The target is a bacterial MoaD/ThiS family protein: MSTQTNTKVRMFGALHSFRKEQGLESTTEVTIPPEGRTAQDLAHDLDLPMKKIEAVFVNHVVHGLDHLIQAGDRVAFVPTGIPGPHRLLLGIFGADRQNSMQ

The starting binder is an antibody Fv: VH: EVQLVESGGGLVKPGGSLRLSCAASGFTFSDYVMHWVRQTPEKRLEWVATISQSGSYSYFPDSVKGRFTISRDNAKNSLYLQMNSLRAEDTAVYYCARQLRDDDFIYYFAMDVWGQGTTVTVSS VL: DIVMTQTPLSLSVTPGQPASISCKSSQRLDPDKPYYDLNWYLQKPGQSPQLLIYYVSNRFSGVPDRFSGSGSGTDFTLKISRVEAEDVGVYYCMQLSYSPFTFGGGTKVEIK

The predicted pose of the binder on its target:
């Protein structure tokens, strides 16, 4: 038995629907190598639509996609297009895509 | 035990002001988005205000925007609602409410803990 | 603003019988958005509201499995498979998909 995956990845909103349309679960477990994997590379590994991803939550903290994910992290991909009130509810003002996407 | 307790309600004339407080206990207050919701005499529920964990961001419906201010003091585990230019339609029971926090994700916006409410009556 | 219309306005139920409450939004709530959310609350007599269901169908901790939520688009339903005396009160749906966030008008459930 070598199933050592303990990094849970969740996709919500449009990313959730994208996964369901392909017959895939919107929450999955992945193996992260000892050197880590960037959120961008992980999203690519999961065949997610990269242009629809704004940020990533890692252990309840929002980061940009260049953040290095470690084994055991709890990961959630955040889709683009979130309105201001909901950005507050989600806690993503610190990774405000509007400043970077203008 | 997780608890929210509102205070500061009372009778006030139109055009007046009132400051509501909400004391939080039994949880790490600074980790939670907080809301104010009011219940009118007709028993309708209306969202009134939302404030971020740090207190840096807030949102209001148009019905109270510019008249109400929400704030928090995380060192005192306290949430506040400053209500100015009060109108008869602001008469309600005012609840503070905590936004649900998923341990793994902050995906859900439901309000999982509510206080007992404090009554505001705006009448001439 | 999104209007949440609840039907019926009141419901009188024999103990042990099912109950069904409808909540209809004036606009489609889009599940593809990260801000898609529809909740149900119960306000028992003399109490503040309490959360029953979040994200359309998730039962909150401690809520009995006789409560279930379902729906999509504009049509959402709360069902109680067997109503008990403790279920008496006013039920509210709430949408948080569009600002301003709005509640339904409420459905009063009582035992006959």
């Amino acid at each position: 038995m070598s199933t050592q995956t303990n990094t849970k990845v969740r996709m919500f909103g449009a990313l959730h629907s994208f996964r369901k349309e392909q017959g895939l679960e919107s929450t999955t477990e992945v193996t992260i190598p000892p050197e880590g994997r960037t959120a961008q590379d992980l999203a690519h590994d999961l065949d997610l639509p990269m242009k629809k991803i704004e940020a990533v939550f890692v252990n309840h903290v929002v980061h940009g996609l260049d953040h290095l994910i470690q084994a055991g992290d709890r990961v959630a991909f955040v889709p683009t297009g979130i309105p201001g009130p909901h950005r507050l509810l989600l806690g993503i003002f610190g990774a405000d895509r509007q400043n970077s996407m203008q | 035990e997780v608890q929210l307790v509102e205070s500061g309600g009372g009778l006030v004339k139109p055009g007046g002001s009132l400051r509501l407080s909400c004391a939080a206990s039994g949880f790490t207050f600074s980790d939670y988005v907080m809301h104010w919701v009011r219940q009118t005499p007709e028993k309708r529920l209306e969202w009134v205000a939302t404030i971020s964990q740090s207190g840096s961001y807030s949102y209001f419906p148009d019905s109270v925007k510019g008249r109400f201010t929400i704030s928090r003091d995380n060192a005192k585990n306290s949430l506040y609602l400053q209500m100015n230019s009060l109108r008869a339609e602001d008469t309600a029971v005012y609840y503070c409410a905590r936004q649900l926090r998923d341990d793994d994700f902050i995906y859900y916006f439901a309000m999982d803990v509510w206080g007992q409410g404090t009554t505001v009556t705006v009448s001439s | 603003d999104i209007v949440m219309t609840q039907t019926p306005l009141s419901l009188s139920v024999t103990p042990g019988q099912p109950a069904s409450i409808s909540c209809k939004s004036s606009q489609r709530l889009d599940p593809d958005k990260p801000y898609y959310d529809l909740n149900w609350y119960l306000q028992k007599p003399g109490q503040s509201p309490q959360l029953l269901i979040y994200y359309v169908s998730n039962r909150f901790s401690g809520v009995p499995d006789r409560f279930s939520g379902s729906g999509s688009g504009t049509d959402f339903t709360l069902k109680i498979s067997r109503v008990e005396a403790e279920d008496v009160g006013v039920y509210y749906c709430m949408q948080l998909s569009y600002s301003p966030f709005t509640f339904g008008g409420g459905t009063k459930v009582e035992i006959k």

The site centres on a helical stretch of the target, G84 to L90. CDR-H2 lies against target L88, while CDR-H3 and CDR-L3 share H86 and L89. CDR-H3 also reaches the target's strands at R10, F57, R74 and A76, and CDR-L1 meets its loops around F12 and I82.

Binder residues are marked heavy or light, and numbering is sequential along each chain, with no antibody scheme applied. Every structure and binding outcome here is computed rather than measured.

## Mutant 1: heavy 105

Carrying heavy F105→Y, the modelled complex appears about as stable as with the starting design, which remains the incumbent. The phenylalanine, in CDR-H3, rests on target R10 and A76. Tyrosine adds only a hydroxyl, but this mutant cannot be placed reliably, so its contacts are unknown.

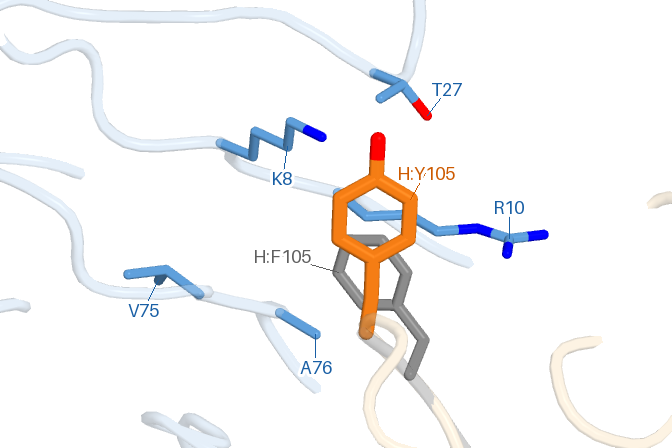
Heavy F105→Y, with the old side chain gray, the new one orange, and target K8, R10, T27, V75 and A76 blue. Only one of the repeated predictions is pictured each time, with dashes for its possible hydrogen bonds; some don't hold up in repeat predictions, and the text doesn't count them.

## Mutant 2: heavy 99 and 108, light 34

The complex bearing heavy Q99→H/heavy Y108→R/light P34→L is predicted to be far tighter than the incumbent's, and all three edits carry forward.

In CDR-L1, the proline lay against target F12, G13 and I82. Leucine keeps F12 and reaches V78 and L90, a hydrophobic patch suited to its branched side chain. In CDR-H3, heavy H99 lies against target L89, where glutamine hydrogen-bonded to the backbone. Heavy R108 puts a positive charge near target R10, which the tyrosine only grazed, and that looks unhelpful. New backbone hydrogen bonds also link heavy D104 to target H60 and light D32 to target G13. The leucine is a plausible contributor, but the gain belongs to the set.

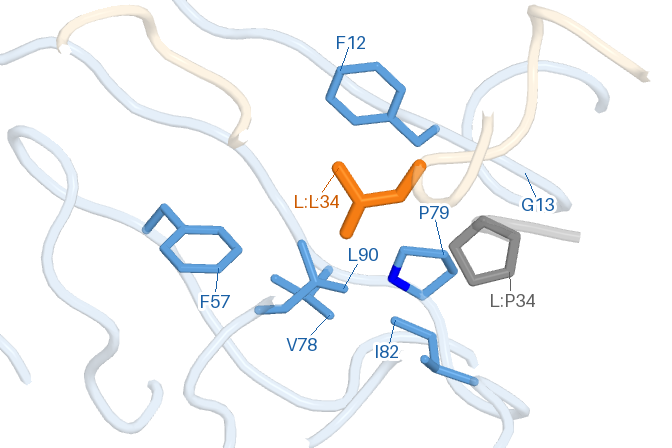
Light P34→L among target F12, G13, V78, I82 and L90.

## Mutant 3: heavy 106

Heavy I106→L is classed as neutral for predicted affinity, and the incumbent stays. In the incumbent's pose, this CDR-H3 isoleucine touches target F12. Leucine meets target F57 and H60 instead, and heavy D103 loses its backbone hydrogen bond to H60. The gains and losses may roughly cancel.

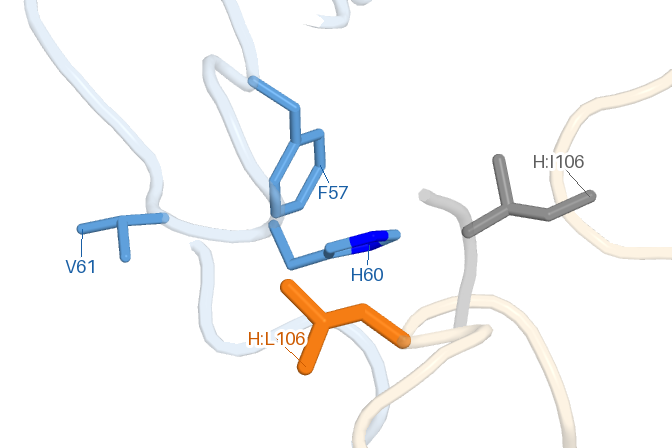
Heavy I106→L beside target F57, H60 and V61, with the old binder laid onto the new pose.

## Mutant 4: heavy 103

With heavy D103→G, computed binding comes out stronger, and this mutant becomes the incumbent. The hydrogen bond from this CDR-H3 position to target H60 uses the binder's backbone, so it survives removal of the side chain. Heavy F105 gains contact with target A76, while heavy Y107 leaves target L90. Glycine's conformational freedom may let the loop settle more easily against the strands.

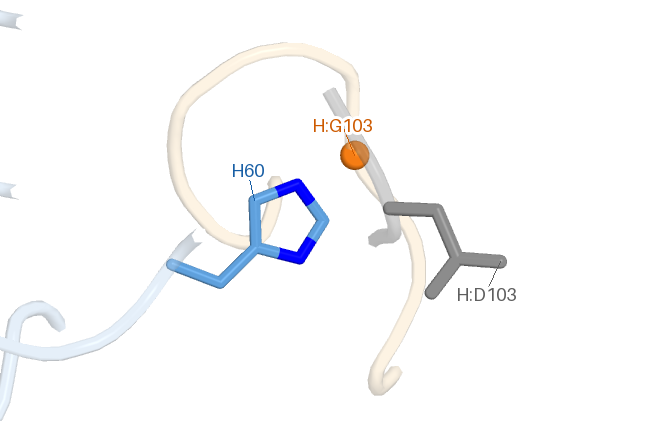
Heavy D103→G beside target H60.

## Mutant 5: light 33

Following light K33→Q, predicted binding is enhanced, and the edit joins the incumbent. Lysine and glutamine alike only brush target F12 and G13, so direct contacts do not explain the gain. Next door, however, light L34 picks up target I82, which suggests that removing the charge lets CDR-L1 seat differently.

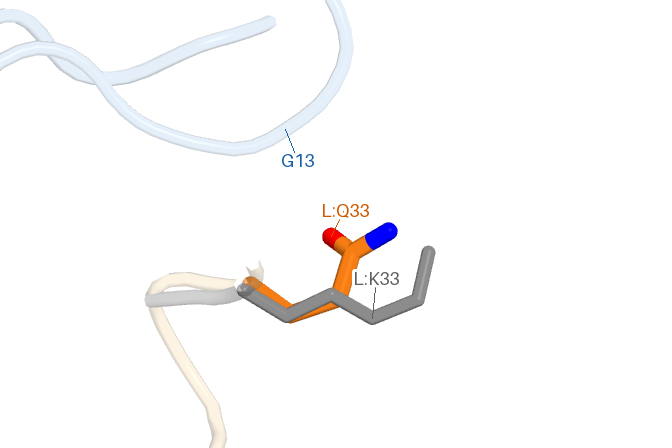
Light K33→Q beside target G13.

## Mutant 6: heavy 103, light 34 and 99

Carrying heavy G103→E/light L34→W/light S99→R, the modelled complex appears far less stable than the incumbent's, and none of the edits is kept. In the incumbent, heavy G103 hydrogen-bonds to target H60, light L34 nestles among target F12, V78, I82 and L90, and light S99 touches target P85. The mutant has no dependable pose. Every replacement is bulkier and two add charge, so crowding is plausible, but no single edit can be blamed.

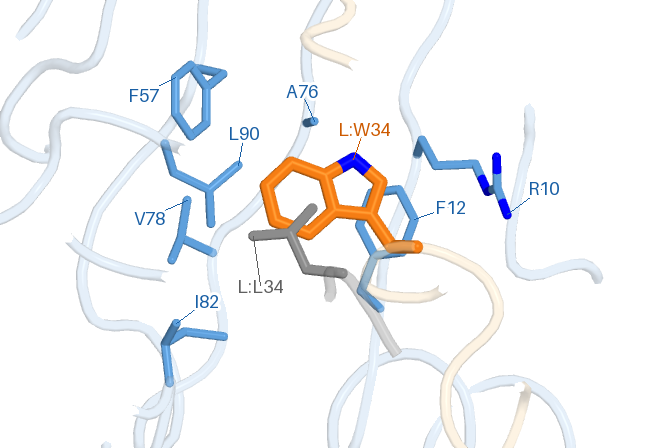
Light L34→W among target F12, V78, I82 and L90, with the mutant laid onto the earlier design's pose.

## Mutant 7: heavy 57

The complex bearing heavy Y57→F is expected to be about as tight as the incumbent's, so tyrosine stays. Without its hydroxyl, this CDR-H2 ring still covers target L88 and F93. Contact with target A95 goes, as does the backbone hydrogen bond from heavy D104 to target H60, at no evident cost. The ring seems to be the useful part.

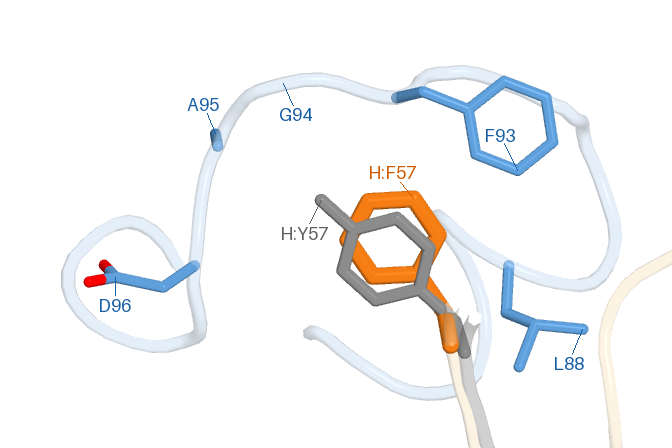
Heavy Y57→F with target L88, F93, G94, A95 and D96.

## Mutant 8: heavy 56

Heavy S56→Y is predicted to be affinity-neutral and is not kept. The serine, at the edge of the interface in CDR-H2, just grazes target D96, and tyrosine finds no consistent partner. An aromatic ring presumably offers little without a surface to lie on.

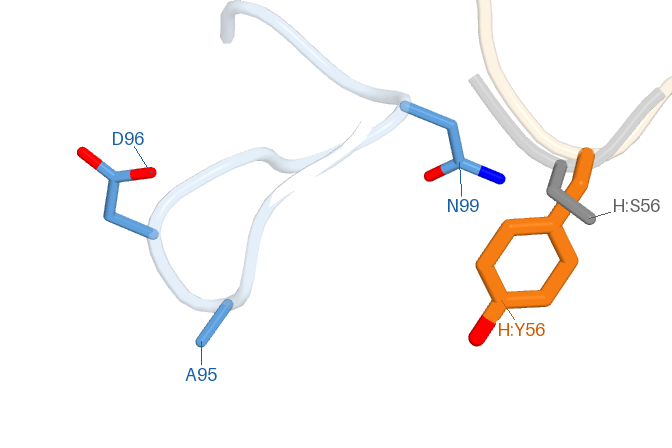
Heavy S56→Y with target A95, D96 and N99.

## Mutant 9: light 34

With light L34→F, computed binding comes out far weaker than for the incumbent, which stands. The ring retains leucine's contacts with target F12, V78, I82 and L90 and adds F57 and P79. Meanwhile, heavy F105 loses target K8, R74 and V75. The larger, flatter side chain may be accommodated only at the expense of CDR-H3, so touching more of the target locally need not help the whole interface.

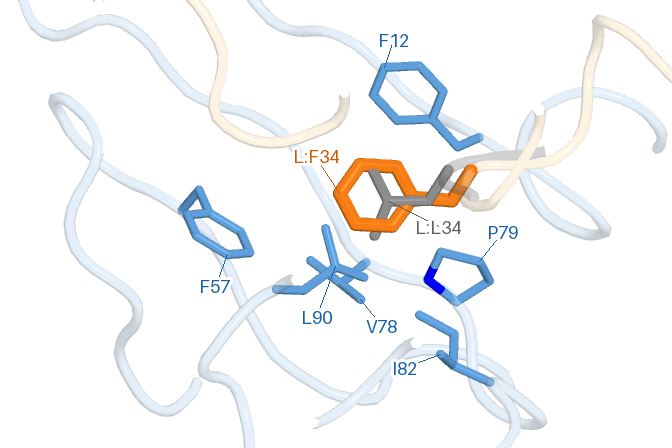
Light L34→F among target F12, F57, V78, P79, I82 and L90.

## Mutant 10: light 34

Following light L34→N, predicted binding is sharply reduced, and leucine stays. No trustworthy pose emerges. Asparagine is close to leucine in size, but its amide would probably shed water among target F12, V78, I82 and L90 without finding hydrogen-bond partners. Taken with the phenylalanine result, this suggests that the patch selects for both shape and hydrophobicity.

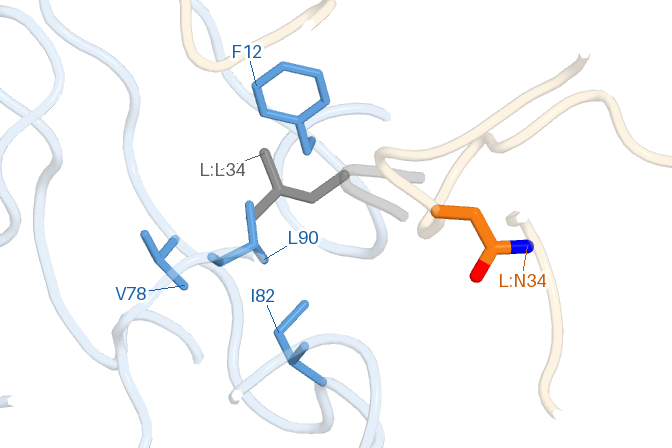
Light L34→N among target F12, V78, I82 and L90, with the mutant laid onto the earlier design's pose.

## Mutant 11: light 101

Carrying light F101→G, the modelled complex appears much less stable than the incumbent's, and the edit is dropped. This CDR-L3 phenylalanine presses against target H86 and L89 on the central helix. The mutant's placement is uncertain, but deleting the ring likely leaves a cavity and may loosen the loop.

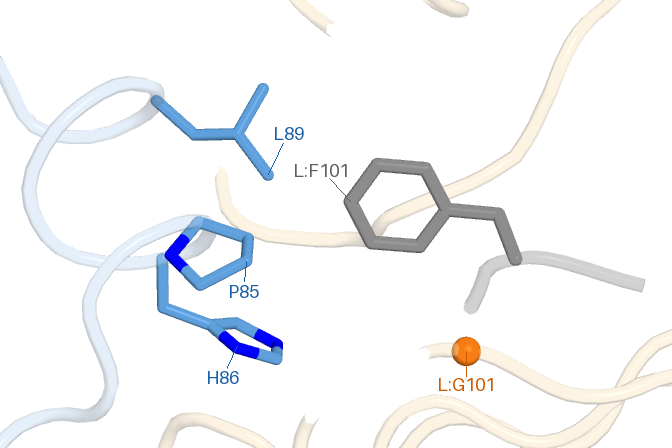
Light F101→G with target P85, H86 and L89.

## Mutant 12: heavy 59

The complex bearing heavy Y59→K is predicted to be far looser, so the incumbent holds. The CDR-H2 tyrosine spreads across target G84, P85, L88 and F93. Lysine yields no reliable pose to compare, but a flexible, charged chain is probably a poor substitute for a broad ring on this nonpolar surface.

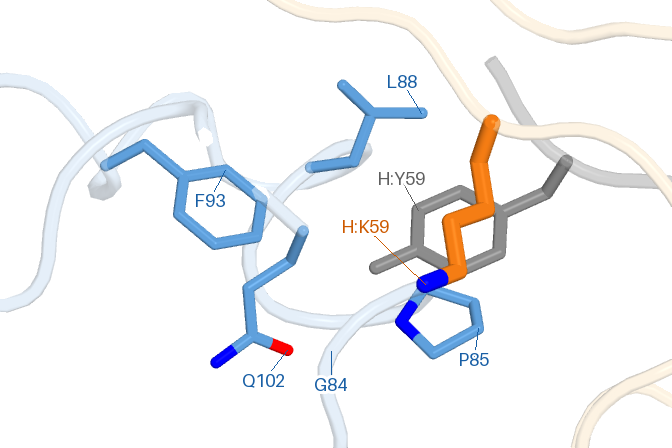
Heavy Y59→K with target G84, P85, L88 and F93.

## Mutant 13: heavy 57 and 59, light 34

Heavy Y57→G/heavy Y59→I/light L34→Y is predicted to reduce affinity greatly, and the set is discarded. Heavy G57 scarcely reaches target L88 and F93, which the tyrosine covered along with A95. Heavy I59 keeps target P85 and L88 but gives up G84 and F93. Light Y34 leaves the hydrophobic patch to lie against target H16 and hydrogen-bond with it.

The pose shifts as well. Heavy D104 and Y107 lose target H60, and heavy F105 loses target K8, while heavy Y107 gains target F12 and L90, and heavy V33 gains target L89. The new contacts apparently fail to repay the lost packing, though the edits' separate costs are unknown.

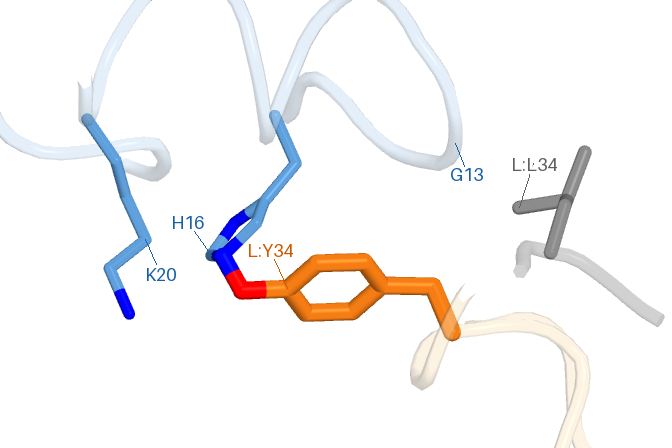
Light L34→Y with target G13, H16 and K20, the old binder laid onto the new pose.

## Mutant 14: heavy 106

With heavy I106→L, now in a background containing heavy G103 and light Q33, computed binding comes out weaker than for the incumbent, and isoleucine stays. Here isoleucine bridges target F57 and L90. Leucine again takes target F57 and H60, leaving L90, and heavy F105 loses target K8 and V75. The edit was neutral earlier, so its cost seems to depend on how the loop is already seated.

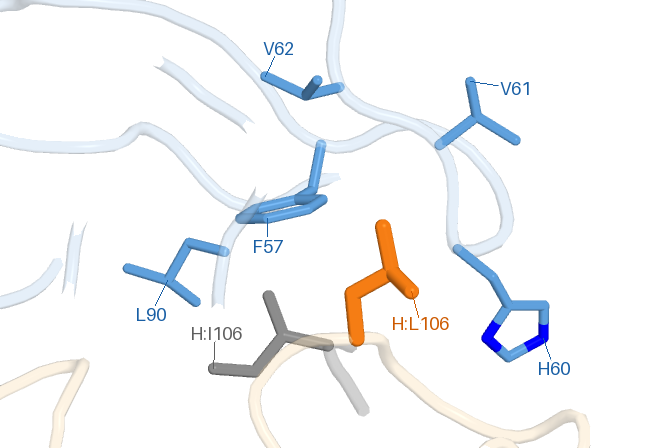
Heavy I106→L with target F57, H60, V61, V62 and L90.

## Mutant 15: light 99

Following light S99→F, predicted binding is essentially unaltered, and the incumbent remains. Serine and phenylalanine at this CDR-L3 position both touch target P85. There appears to be room for the ring, but it finds no additional partner.

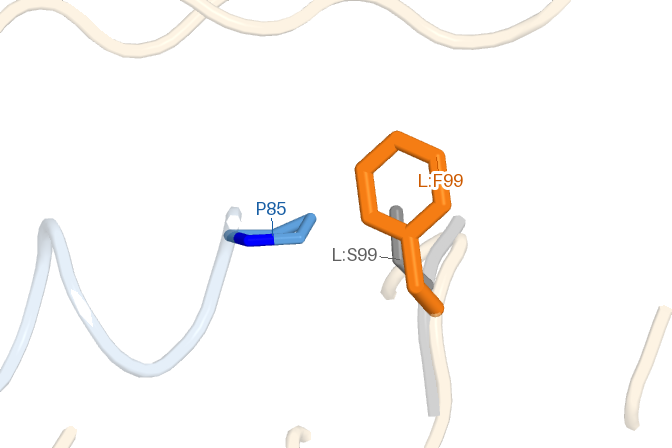
Light S99→F beside target P85.

## What the predictions favor

The best design is mutant 5, carrying heavy Q99→H/D103→G/Y108→R and light K33→Q/P34→L. It is predicted to bind far better than the starting design, and its interface is modelled with confidence.

Its sequence is: VH: EVQLVESGGGLVKPGGSLRLSCAASGFTFSDYVMHWVRQTPEKRLEWVATISQSGSYSYFPDSVKGRFTISRDNAKNSLYLQMNSLRAEDTAVYYCARHLRDGDFIYRFAMDVWGQGTTVTVSS VL: DIVMTQTPLSLSVTPGQPASISCKSSQRLDPDQLYYDLNWYLQKPGQSPQLLIYYVSNRFSGVPDRFSGSGSGTDFTLKISRVEAEDVGVYYCMQLSYSPFTFGGGTKVEIK

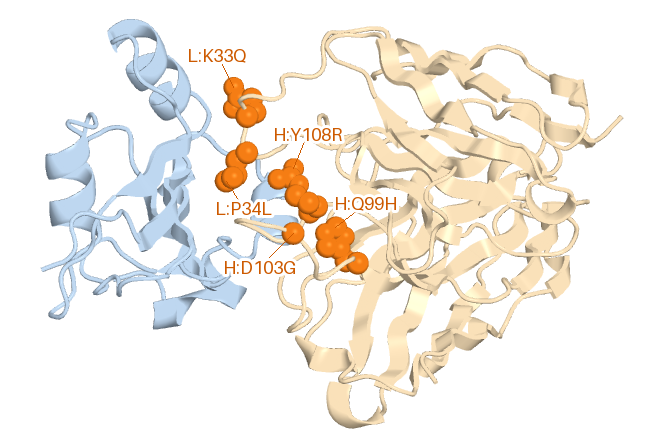
The final complex, with the target pale blue, the binder pale orange, and side chains that differ from the start as orange spheres.

The predictions favor aromatic rings around the target's central helix, most clearly heavy Y59 over target G84, P85, L88 and F93, and light F101 against target H86 and L89. Heavy 57 accepts tyrosine or phenylalanine. Heavy F109 and light Y35 also line the helix, though neither was varied. The target patch of F12, V78, I82 and L90 is best served by a medium-sized aliphatic side chain, leucine, at light 34.

Along the target's strands, the models prefer glycine at heavy 103 and isoleucine at heavy 106, with an aromatic ring at heavy 105. Heavy D104, also unvaried, supplies a salt bridge to target R74. Neutral glutamine is preferred to lysine at light 33, while heavy H99 and R108 are supported only as part of a set.

The predictions argue against an aromatic or polar residue at light 34, and against removing the rings at heavy 59 or light 101. Extra bulk at heavy 56 or light 99 brings no expected gain.